Antibody edits against a mycobacterial monooxygenase

A loop glutamate, flanked by a phenylalanine and a glycine, was the most distinctive residue of this site on the antibiotic biosynthesis monooxygenase from Mycobacterium. The binder was an antibody Fv. All structures and binding outcomes described here were computed, and none was measured.

Target: MTVTVTLELRFKPEEVAAGRELMGRTLEVTRAFEGNVRTYTLVDADDEAHWLIYEIWESVEADDAYRAFRAGEGKVTQLPPLLAAPPVKTRYVDSDI

Starting design: VH: EVQLQQSGPELVQPGASVKISCKTSGYLLNALIVHWVKQSHGKSLEWIGGIRFFNGGTSYKQSFKDKATLTVDKSSSTAYMELNSLTSEDSAVYYCATKRLAYWGQGTLVTVSA VL: DILLTQSPAILSVSPGERVSFSCRASQSVSNNHHWFQQRINGSPRLLIEYRPHRASGIPSRFSGSGSGTDFTLTINSVESEDIADYYCQQGYGSLRTFGSGTKLEIK

The predicted pose of the binder on its target:
Amino acid sequence: MTVTVTLELRFKPEEVAAGRELMGRTLEVTRAFEGNVRTYTLVDADDEAHWLIYEIWESVEADDAYRAFRAGEGKVTQLPPLLAAPPVKTRYVDSDI
Amino acid sequence: EVQLQQSGPELVQPGASVKISCKTSGYLLNALIVHWVKQSHGKSLEWIGGIRFFNGGTSYKQSFKDKATLTVDKSSSTAYMELNSLTSEDSAVYYCATKRLAYWGQGTLVTVSA
Amino acid sequence: DILLTQSPAILSVSPGERVSFSCRASQSVSNNHHWFQQRINGSPRLLIEYRPHRASGIPSRFSGSGSGTDFTLTINSVESEDIADYYCQQGYGSLRTFGSGTKLEIK
């Protein structure tokens, strides 16, 4: 059963360009990580520093494996200094409607 | 791009074991699962299982849980499948494949004969 | 286990004809459905992933349609290089299942 994960990012205004460059490299790995079905990068139309990363994973196992990778050897240590607030991650399952 | 090179053909006796290698090369190996697929002569493809390179996590089709053992060696970028207690029903071509089955090895023929 | 039933077992067509391959799943696999080609003595080749997306380098004459339990692979105008076996595959959950295959023959 597929799961959807959103990662809300709030960059410091002066760091948006650096954030964009870092996320480009980071999401290349995300899209290559087996089990990732699709990953979209969305930017708030009214706030270029406010982003939503929208990820679709084949299963809970795939998302858990990706999360374990990012907690260990795939950790993106350069991201927290660019953010104005901690990331917000939420996992969803499909609704029947 | 990913390339997969499998070990050569095996002629083995019933009851023996065989270990097939799948050398994997390419970008982002730690993002990959190596899948193993069986194809008996003139028959359909049958998924055996898969193993994640970065942590060795495995999944198996239930019918293969006692037949196949999957491992990886990250230092040599090589995945392995060991088949135990071979019978004539295990005679087949075995493939490794990765990146959601987009890239396939050339196949390894295993022949089990008395 | 999710069973994939392919029909017919053999399709025989003339060059330039349109041909369709059928795959039925025993339960819904959503869009986690894929098509493969296997030429004689060759490894399987991914054609369509996550219906309807063509894999890289696959000619536009190949297309996938359907959803849930009923899926179709279509070759718009068959070419001689398309002589092969065709398999559907599902990956719903953590397991993978292939269909029984359909052989394409060119008259």

Heavy-chain residues carry the prefix H:, light-chain residues carry L:, and target residues have no prefix. Numbering is sequential along each chain.

The glutamate, E34, initially received hydrogen bonds from H:H35 and from the backbones of heavy CDR1 and CDR3. Beside it, F33 and the helical residues V29, A32, A65 and F69 formed a nonpolar patch, with the acidic E58, E61 and E73 nearby. Each trial edited the best design so far, called the reference, and was compared with it.

Trial 1. H:L101→D / L:N32→S came out behind in the prediction. In light CDR1, serine turned a glancing contact with E58 into a hydrogen bond, while H:101 in CDR3 held no lasting contact as either residue. E34 gained a salt bridge from L:R96 but lost its hydrogen bonds to H:A31, H:I33 and H:H35, probably a poor exchange.

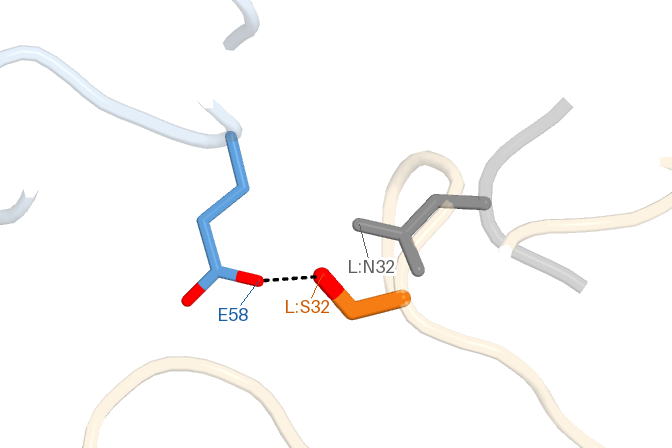
L:N32→S is shown near E58, with the old side chain gray, the new one orange and target residues blue, as in all close-ups. These views use one predicted model apiece and draw its polar contacts as dashes; the description keeps to bonds found in a majority of the models.

Trial 2. H:L32→P / L:G93→H scored far below the reference in silico. The original residues had only grazed the target, H:L32 at E34 and L:G93 at M1 and S59, and the variant could not be placed reliably. Proline restricts the backbone and removes its NH, so it may have distorted heavy CDR1 between residues that bonded to E34.

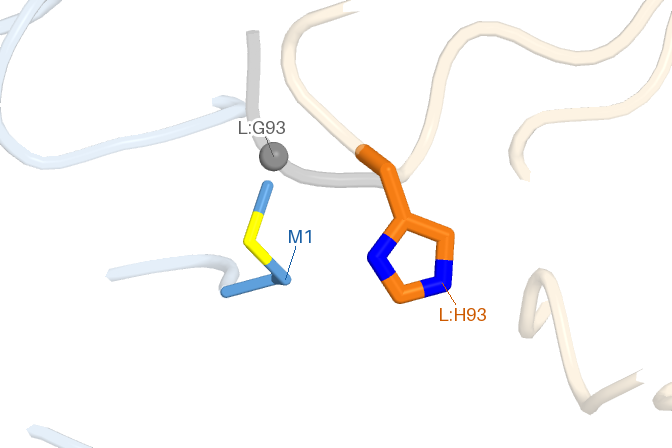
L:G93→H is shown beside M1.

Trial 3. With H:R52→L / L:G93→Q, the modelled interface deteriorated sharply. H:R52 in CDR2 had formed a salt bridge with E61, hydrogen-bonded to the E34 backbone and rested against A65. Leucine can supply neither polar interaction, and no dependable binding mode emerged. The loss of glycine's flexibility in light CDR3 may also have mattered.

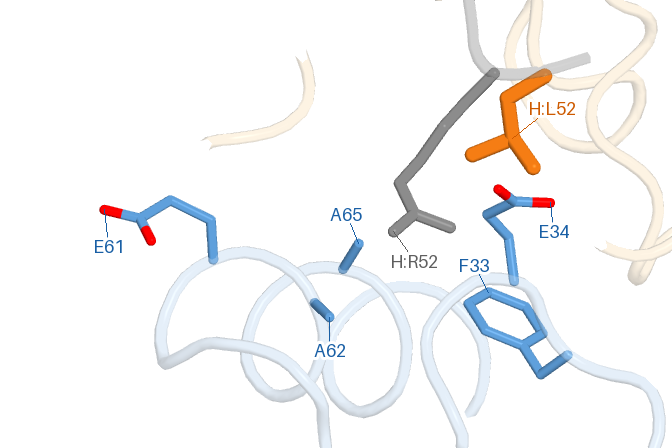
H:R52→L is shown among F33, E34, E61, A62 and A65.

Trial 4. H:A31→L / H:I33→H underperformed in silico. Leucine kept alanine's contacts with A32, F33 and the E34 backbone and also reached V29 and F69, although H:L28 lost touch with V29. Histidine met E34 much as isoleucine had. These contacts did not explain the setback.

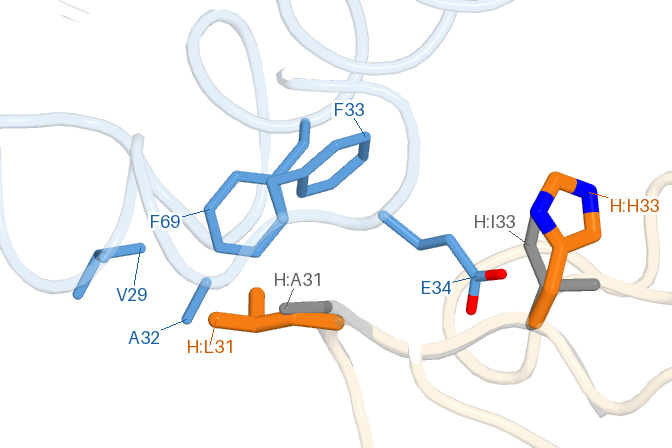
H:A31→L / H:I33→H is shown with V29, A32, F33, E34 and F69.

Trial 5. H:R52→W / L:H53→N fell far behind in the prediction. The arginine's link to E61 and the histidine's hydrogen bond to R38, from light CDR2, had both belonged to the starting interface. The variant's placement was uncertain, but a bulky, neutral indole seemed a poor substitute for a flexible cation beside a glutamate.

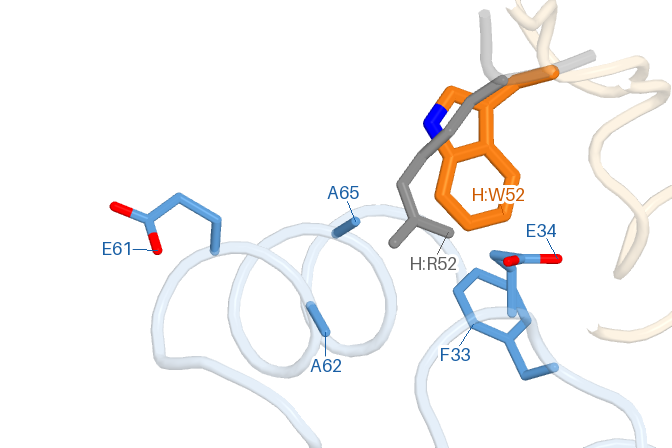
H:R52→W is shown with F33, E34, E61, A62 and A65.

Trial 6. H:K99→R / H:L101→K scored below the reference in the prediction, and its binding geometry was unresolved. H:K99 had bonded to E34 through its backbone, which a change of side chain would not directly strengthen, and H:L101 had no persistent partner. Extra positive charge in CDR3 was apparently not enough, even facing an acidic surface.

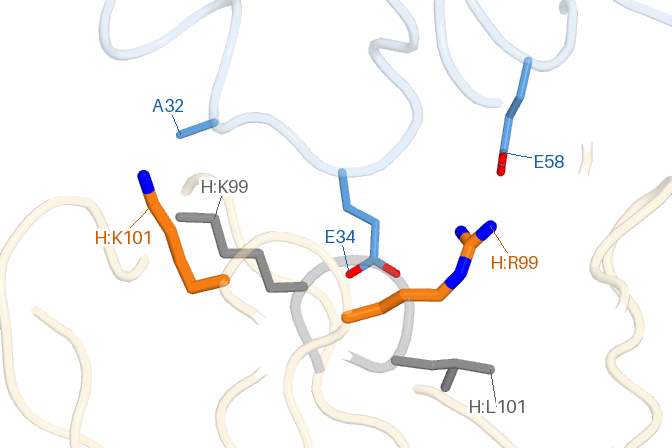
H:K99→R / H:L101→K is shown near A32, E34 and E58.

Trial 7. H:R52→W / H:R100→S underperformed badly in silico. Besides removing the partner of E61, it shortened H:R100, which had lain against E34 and hydrogen-bonded to both that residue and the N36 backbone. No trustworthy complex resulted. Tryptophan at H:52 had already accompanied a large drop, so the cost of serine could not be judged.

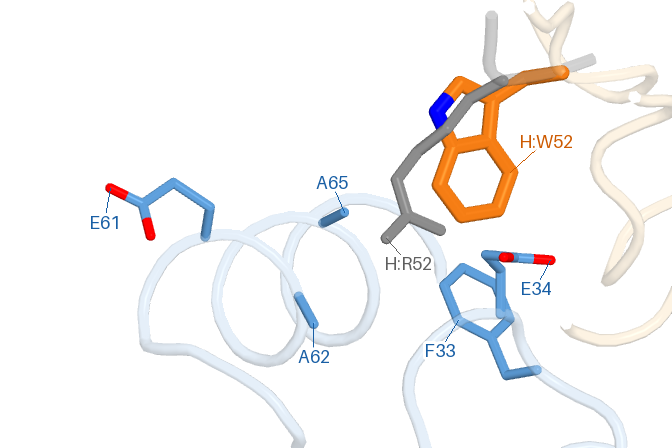
H:R52→W is shown beside F33, E34, E61, A62 and A65.

Trial 8. H:A31→L / L:N32→E came out ahead in the prediction and became the reference. Leucine again extended across V29, A32, F33 and F69, keeping the backbone bond to E34 while H:L28 left V29. L:32 exchanged a faint contact with E58 for one with T2. Fuller coverage of the nonpolar patch plausibly helped, but the contrast with trial 4 showed that the accompanying edit mattered.

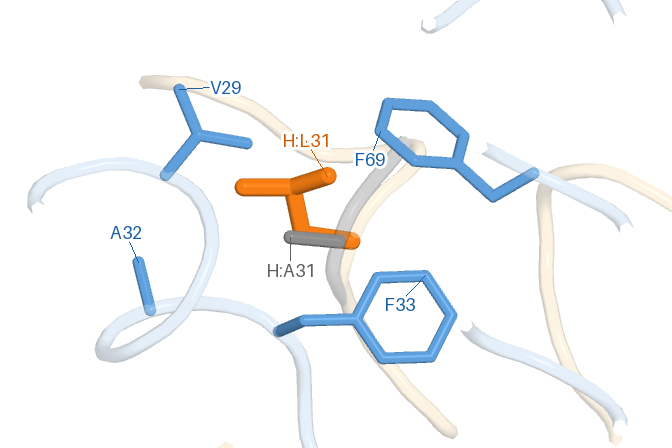
H:A31→L is shown against V29, A32, F33 and F69.

Trial 9. The modelled interface deteriorated greatly with H:F54→K / L:Y50→H. The phenylalanine in heavy CDR2 had nestled against F33, A65 and F69, and the tyrosine had hydrogen-bonded to E58. The variant had no reliable orientation. Putting a charge in place of a ring on that hydrophobic surface was a likely liability.

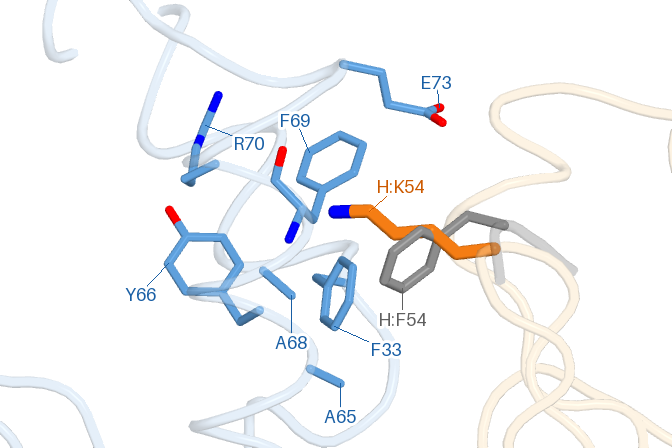
H:F54→K is shown near F33, A65, F69 and E73, with the variant overlaid on the earlier design's pose.

Trial 10. H:L31→F / H:I33→Y underperformed the reference in silico. Phenylalanine kept V29, F33 and F69 but lost A32, and tyrosine touched E34 without isoleucine's backbone hydrogen bond. New packing appeared at E28, A32 and V37 through other residues, but H:H35 released E34, and H:N30 and H:K74 released E73. The larger rings may have shifted CDR1 at the expense of polar contacts.

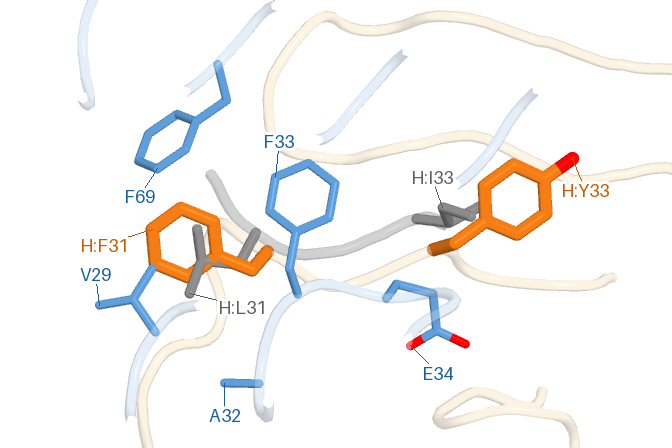
H:L31→F / H:I33→Y is shown with V29, A32, F33, E34 and F69.

Trial 11. H:I33→K / L:H53→N outperformed the reference in silico, and both edits were carried forward. Lysine lost the backbone bond to E34 but still lay against it and added a salt bridge to E61. Asparagine only brushed R38, giving up histidine's hydrogen bond. H:K99 gained a bond to the A32 backbone, H:R100 shifted its packing from E34 to G35 and V37, and H:H35 let go of E34. The new charge pair was the likeliest benefit, though it was not tested alone.

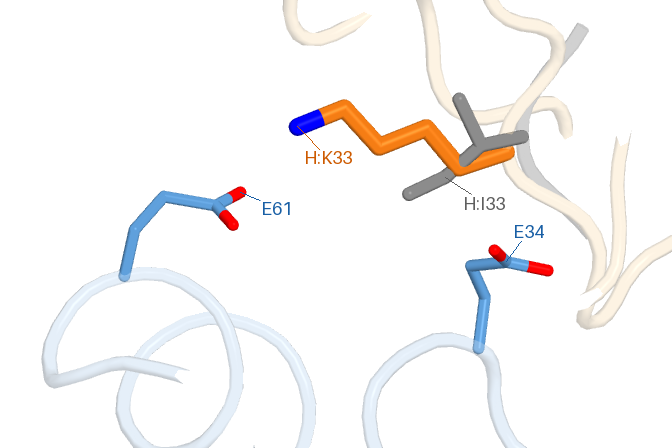
H:I33→K is shown with E34 and E61.

Trial 12. H:R52→Y / H:R100→W scored far below the new reference in the prediction. Tyrosine rested on F33 and A65 but bonded to neither E61 nor the E34 backbone. Tryptophan covered E34, G35 and E58 and kept the main-chain bond to E34, yet lost N36 and V37. Aromatic packing apparently could not replace the arginines' polar interactions, even with added contacts from H:Y27 and H:H35.

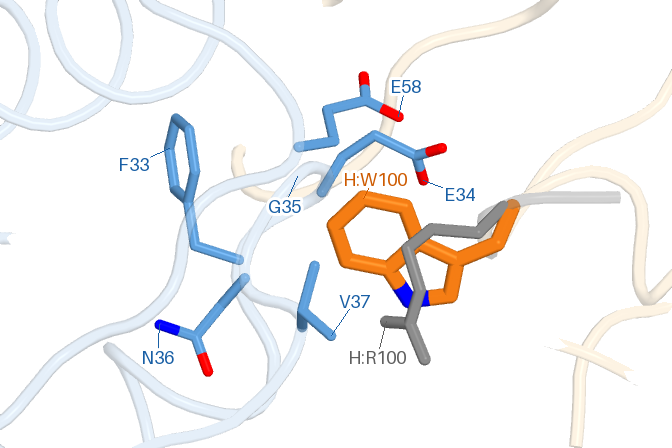
H:R100→W is shown along F33 to V37, with E58 nearby.

Trial 13. H:L31→M / L:Y92→M came out behind in the prediction. Methionine at H:31 reproduced leucine's contacts. In light CDR3, however, the tyrosine's packing and backbone hydrogen bond with M1 gave way to a contact with E58, and H:R100 lost V37. Releasing the target's N-terminus seemed the more probable cause.

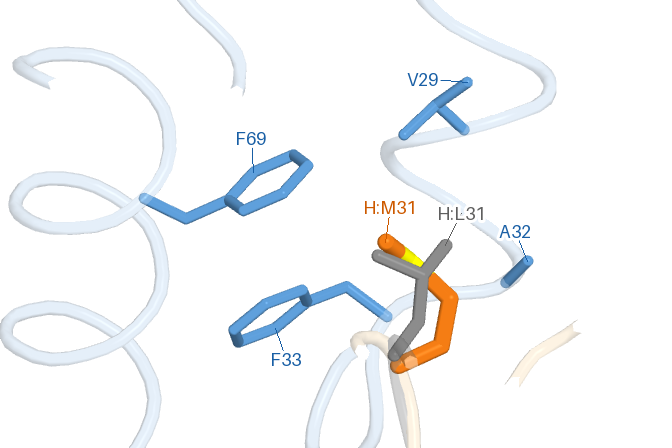
H:L31→M is shown against V29, A32, F33 and F69.

Trial 14. H:L31→R / L:E32→N made the modelled interface deteriorate severely. Arginine kept V29 and F33 but lost A32 and F69, and brought charge to the nonpolar patch. By now L:E32 had been packing and hydrogen-bonding with M1 and T2, whereas asparagine merely skimmed T2. H:R100 and L:Y50 also lost packing, so either edit could have been costly.

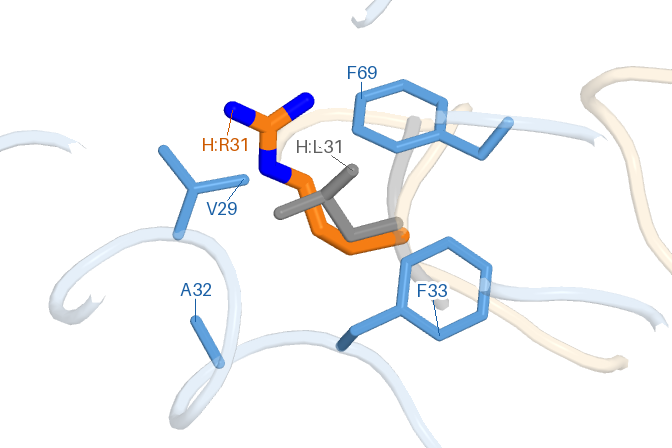
H:L31→R is shown beside V29, A32, F33 and F69.

Trial 15. H:K33→L / L:Y50→L underperformed by a wide margin in silico. Leucine at H:33 still touched E34 but could not pair with E61. Leucine at L:50 kept the tyrosine's contact with V37 but not with T2, and L:Y92 detached from M1. The result fitted a role for both the salt bridge and the N-terminal contacts, without separating them.

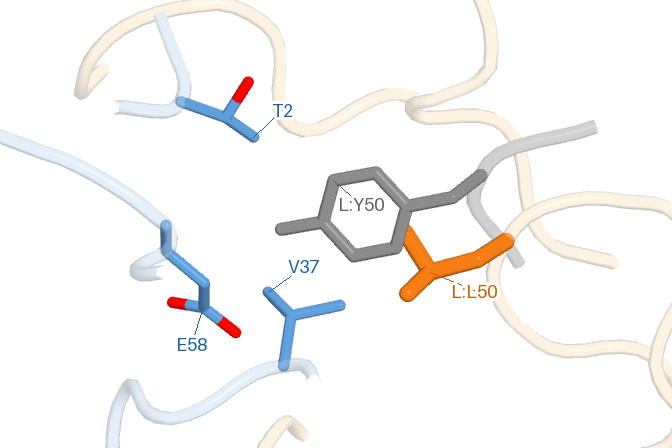
L:Y50→L is shown near T2, V37 and E58.

Trial 16. With H:L28→Y / L:S30→R, the modelled interface improved, and this variant became the reference. Where leucine had scarcely reached A32, tyrosine lay against E28 and A32 and hydrogen-bonded to E28. Where serine had grazed D94, arginine bonded to the S95 backbone. H:F54 lost a contact with A68. Longer side chains in both CDR1 loops seemed to extend the interface at its edges.

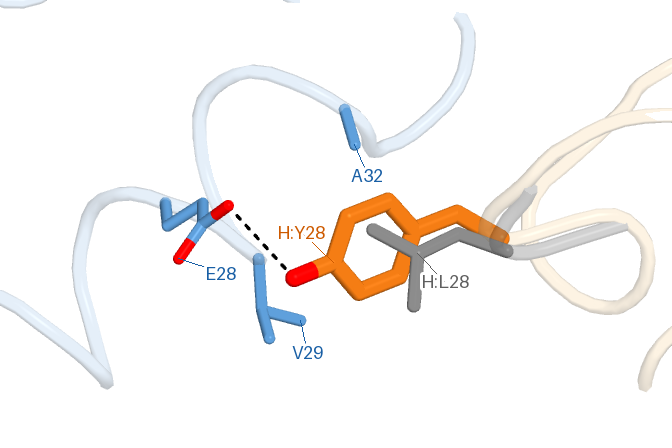
H:L28→Y is shown with E28, V29 and A32.

Trial 17. H:R52→G / H:R100→I came out far behind in the prediction. Glycine made no sustained contact, and isoleucine kept G35 and the backbone bond to E34 but lost N36 and V37. H:K33 also parted from E61, and H:F54 from F33 and A65, suggesting that the arginines had helped position other residues.

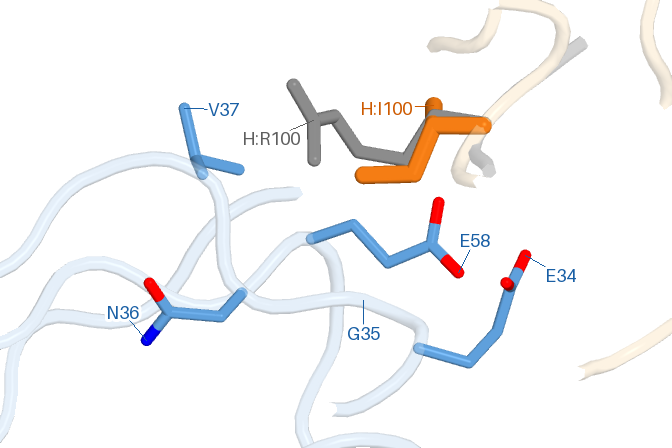
H:R100→I is shown with E34, G35, N36, V37 and E58.

Trial 18. H:F54→R / L:Y92→V scored far below the reference in silico. Arginine lay against F69 and E73, abandoning F33 and A65, while valine touched E58 instead of M1. Hydrogen bonds from H:T98 to E34, H:K99 to A32 and L:E32 to T2 also disappeared. Bonds to E34 regained by H:K33 and H:H35 did not compensate, as in other variants that fell behind.

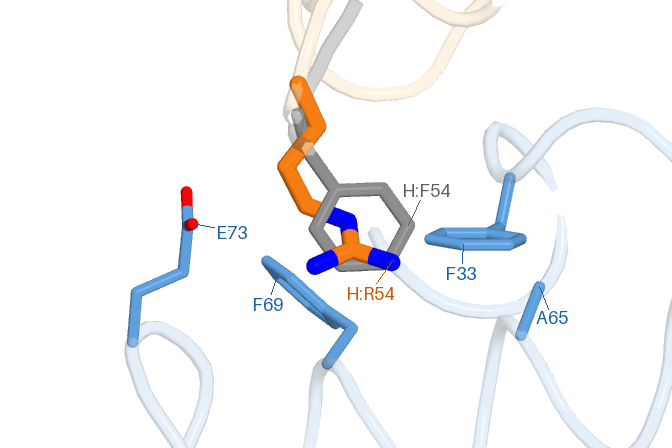
H:F54→R is shown with F33, A65, F69 and E73.

The best design overall came from trial 16 and carried H:L28→Y / H:A31→L / H:I33→K / L:S30→R / L:N32→E / L:H53→N. It scored far above the starting design in the prediction, with a confidently modelled interface.

Final design: VH: EVQLQQSGPELVQPGASVKISCKTSGYYLNLLKVHWVKQSHGKSLEWIGGIRFFNGGTSYKQSFKDKATLTVDKSSSTAYMELNSLTSEDSAVYYCATKRLAYWGQGTLVTVSA VL: DILLTQSPAILSVSPGERVSFSCRASQSVRNEHHWFQQRINGSPRLLIEYRPNRASGIPSRFSGSGSGTDFTLTINSVESEDIADYYCQQGYGSLRTFGSGTKLEIK

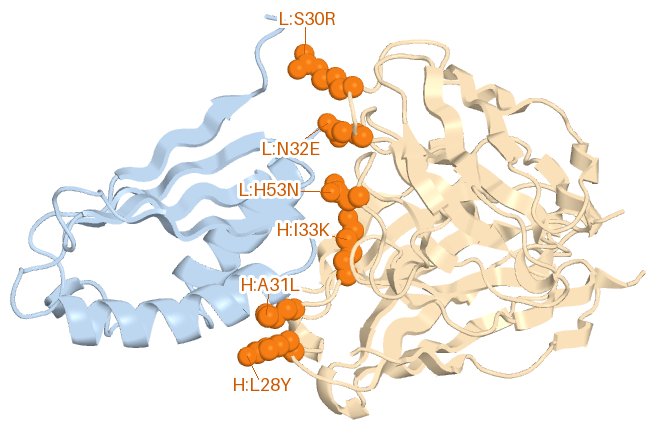
The whole final complex is shown with the target pale blue, the binder pale orange and the side chains that differ from the start as orange spheres.

Because edits always came in pairs, the preferences of single positions remained inferences. The predictions favored a binder that held the E34 loop with hydrogen bonds from H:L31, H:R52 and H:T98 to H:R100, many involving backbone atoms. They favored long, positive side chains at H:33 and H:52 facing E61, and arginine at H:100 along G35 to V37. The nonpolar patch suited leucine at H:31 and phenylalanine at H:54.

Around the edges, the favored design used L:E32, L:Y50 and L:Y92 to hold M1 and T2, H:Y28 to reach E28, and L:R30 to reach the S95 backbone. It retained salt bridges from H:K74 to E73 and from L:R96 to E58. The predictions argued against replacing H:R52, putting charge on the nonpolar patch, placing proline or paired large rings in the middle of heavy CDR1, and giving up the hold on the target's N-terminus.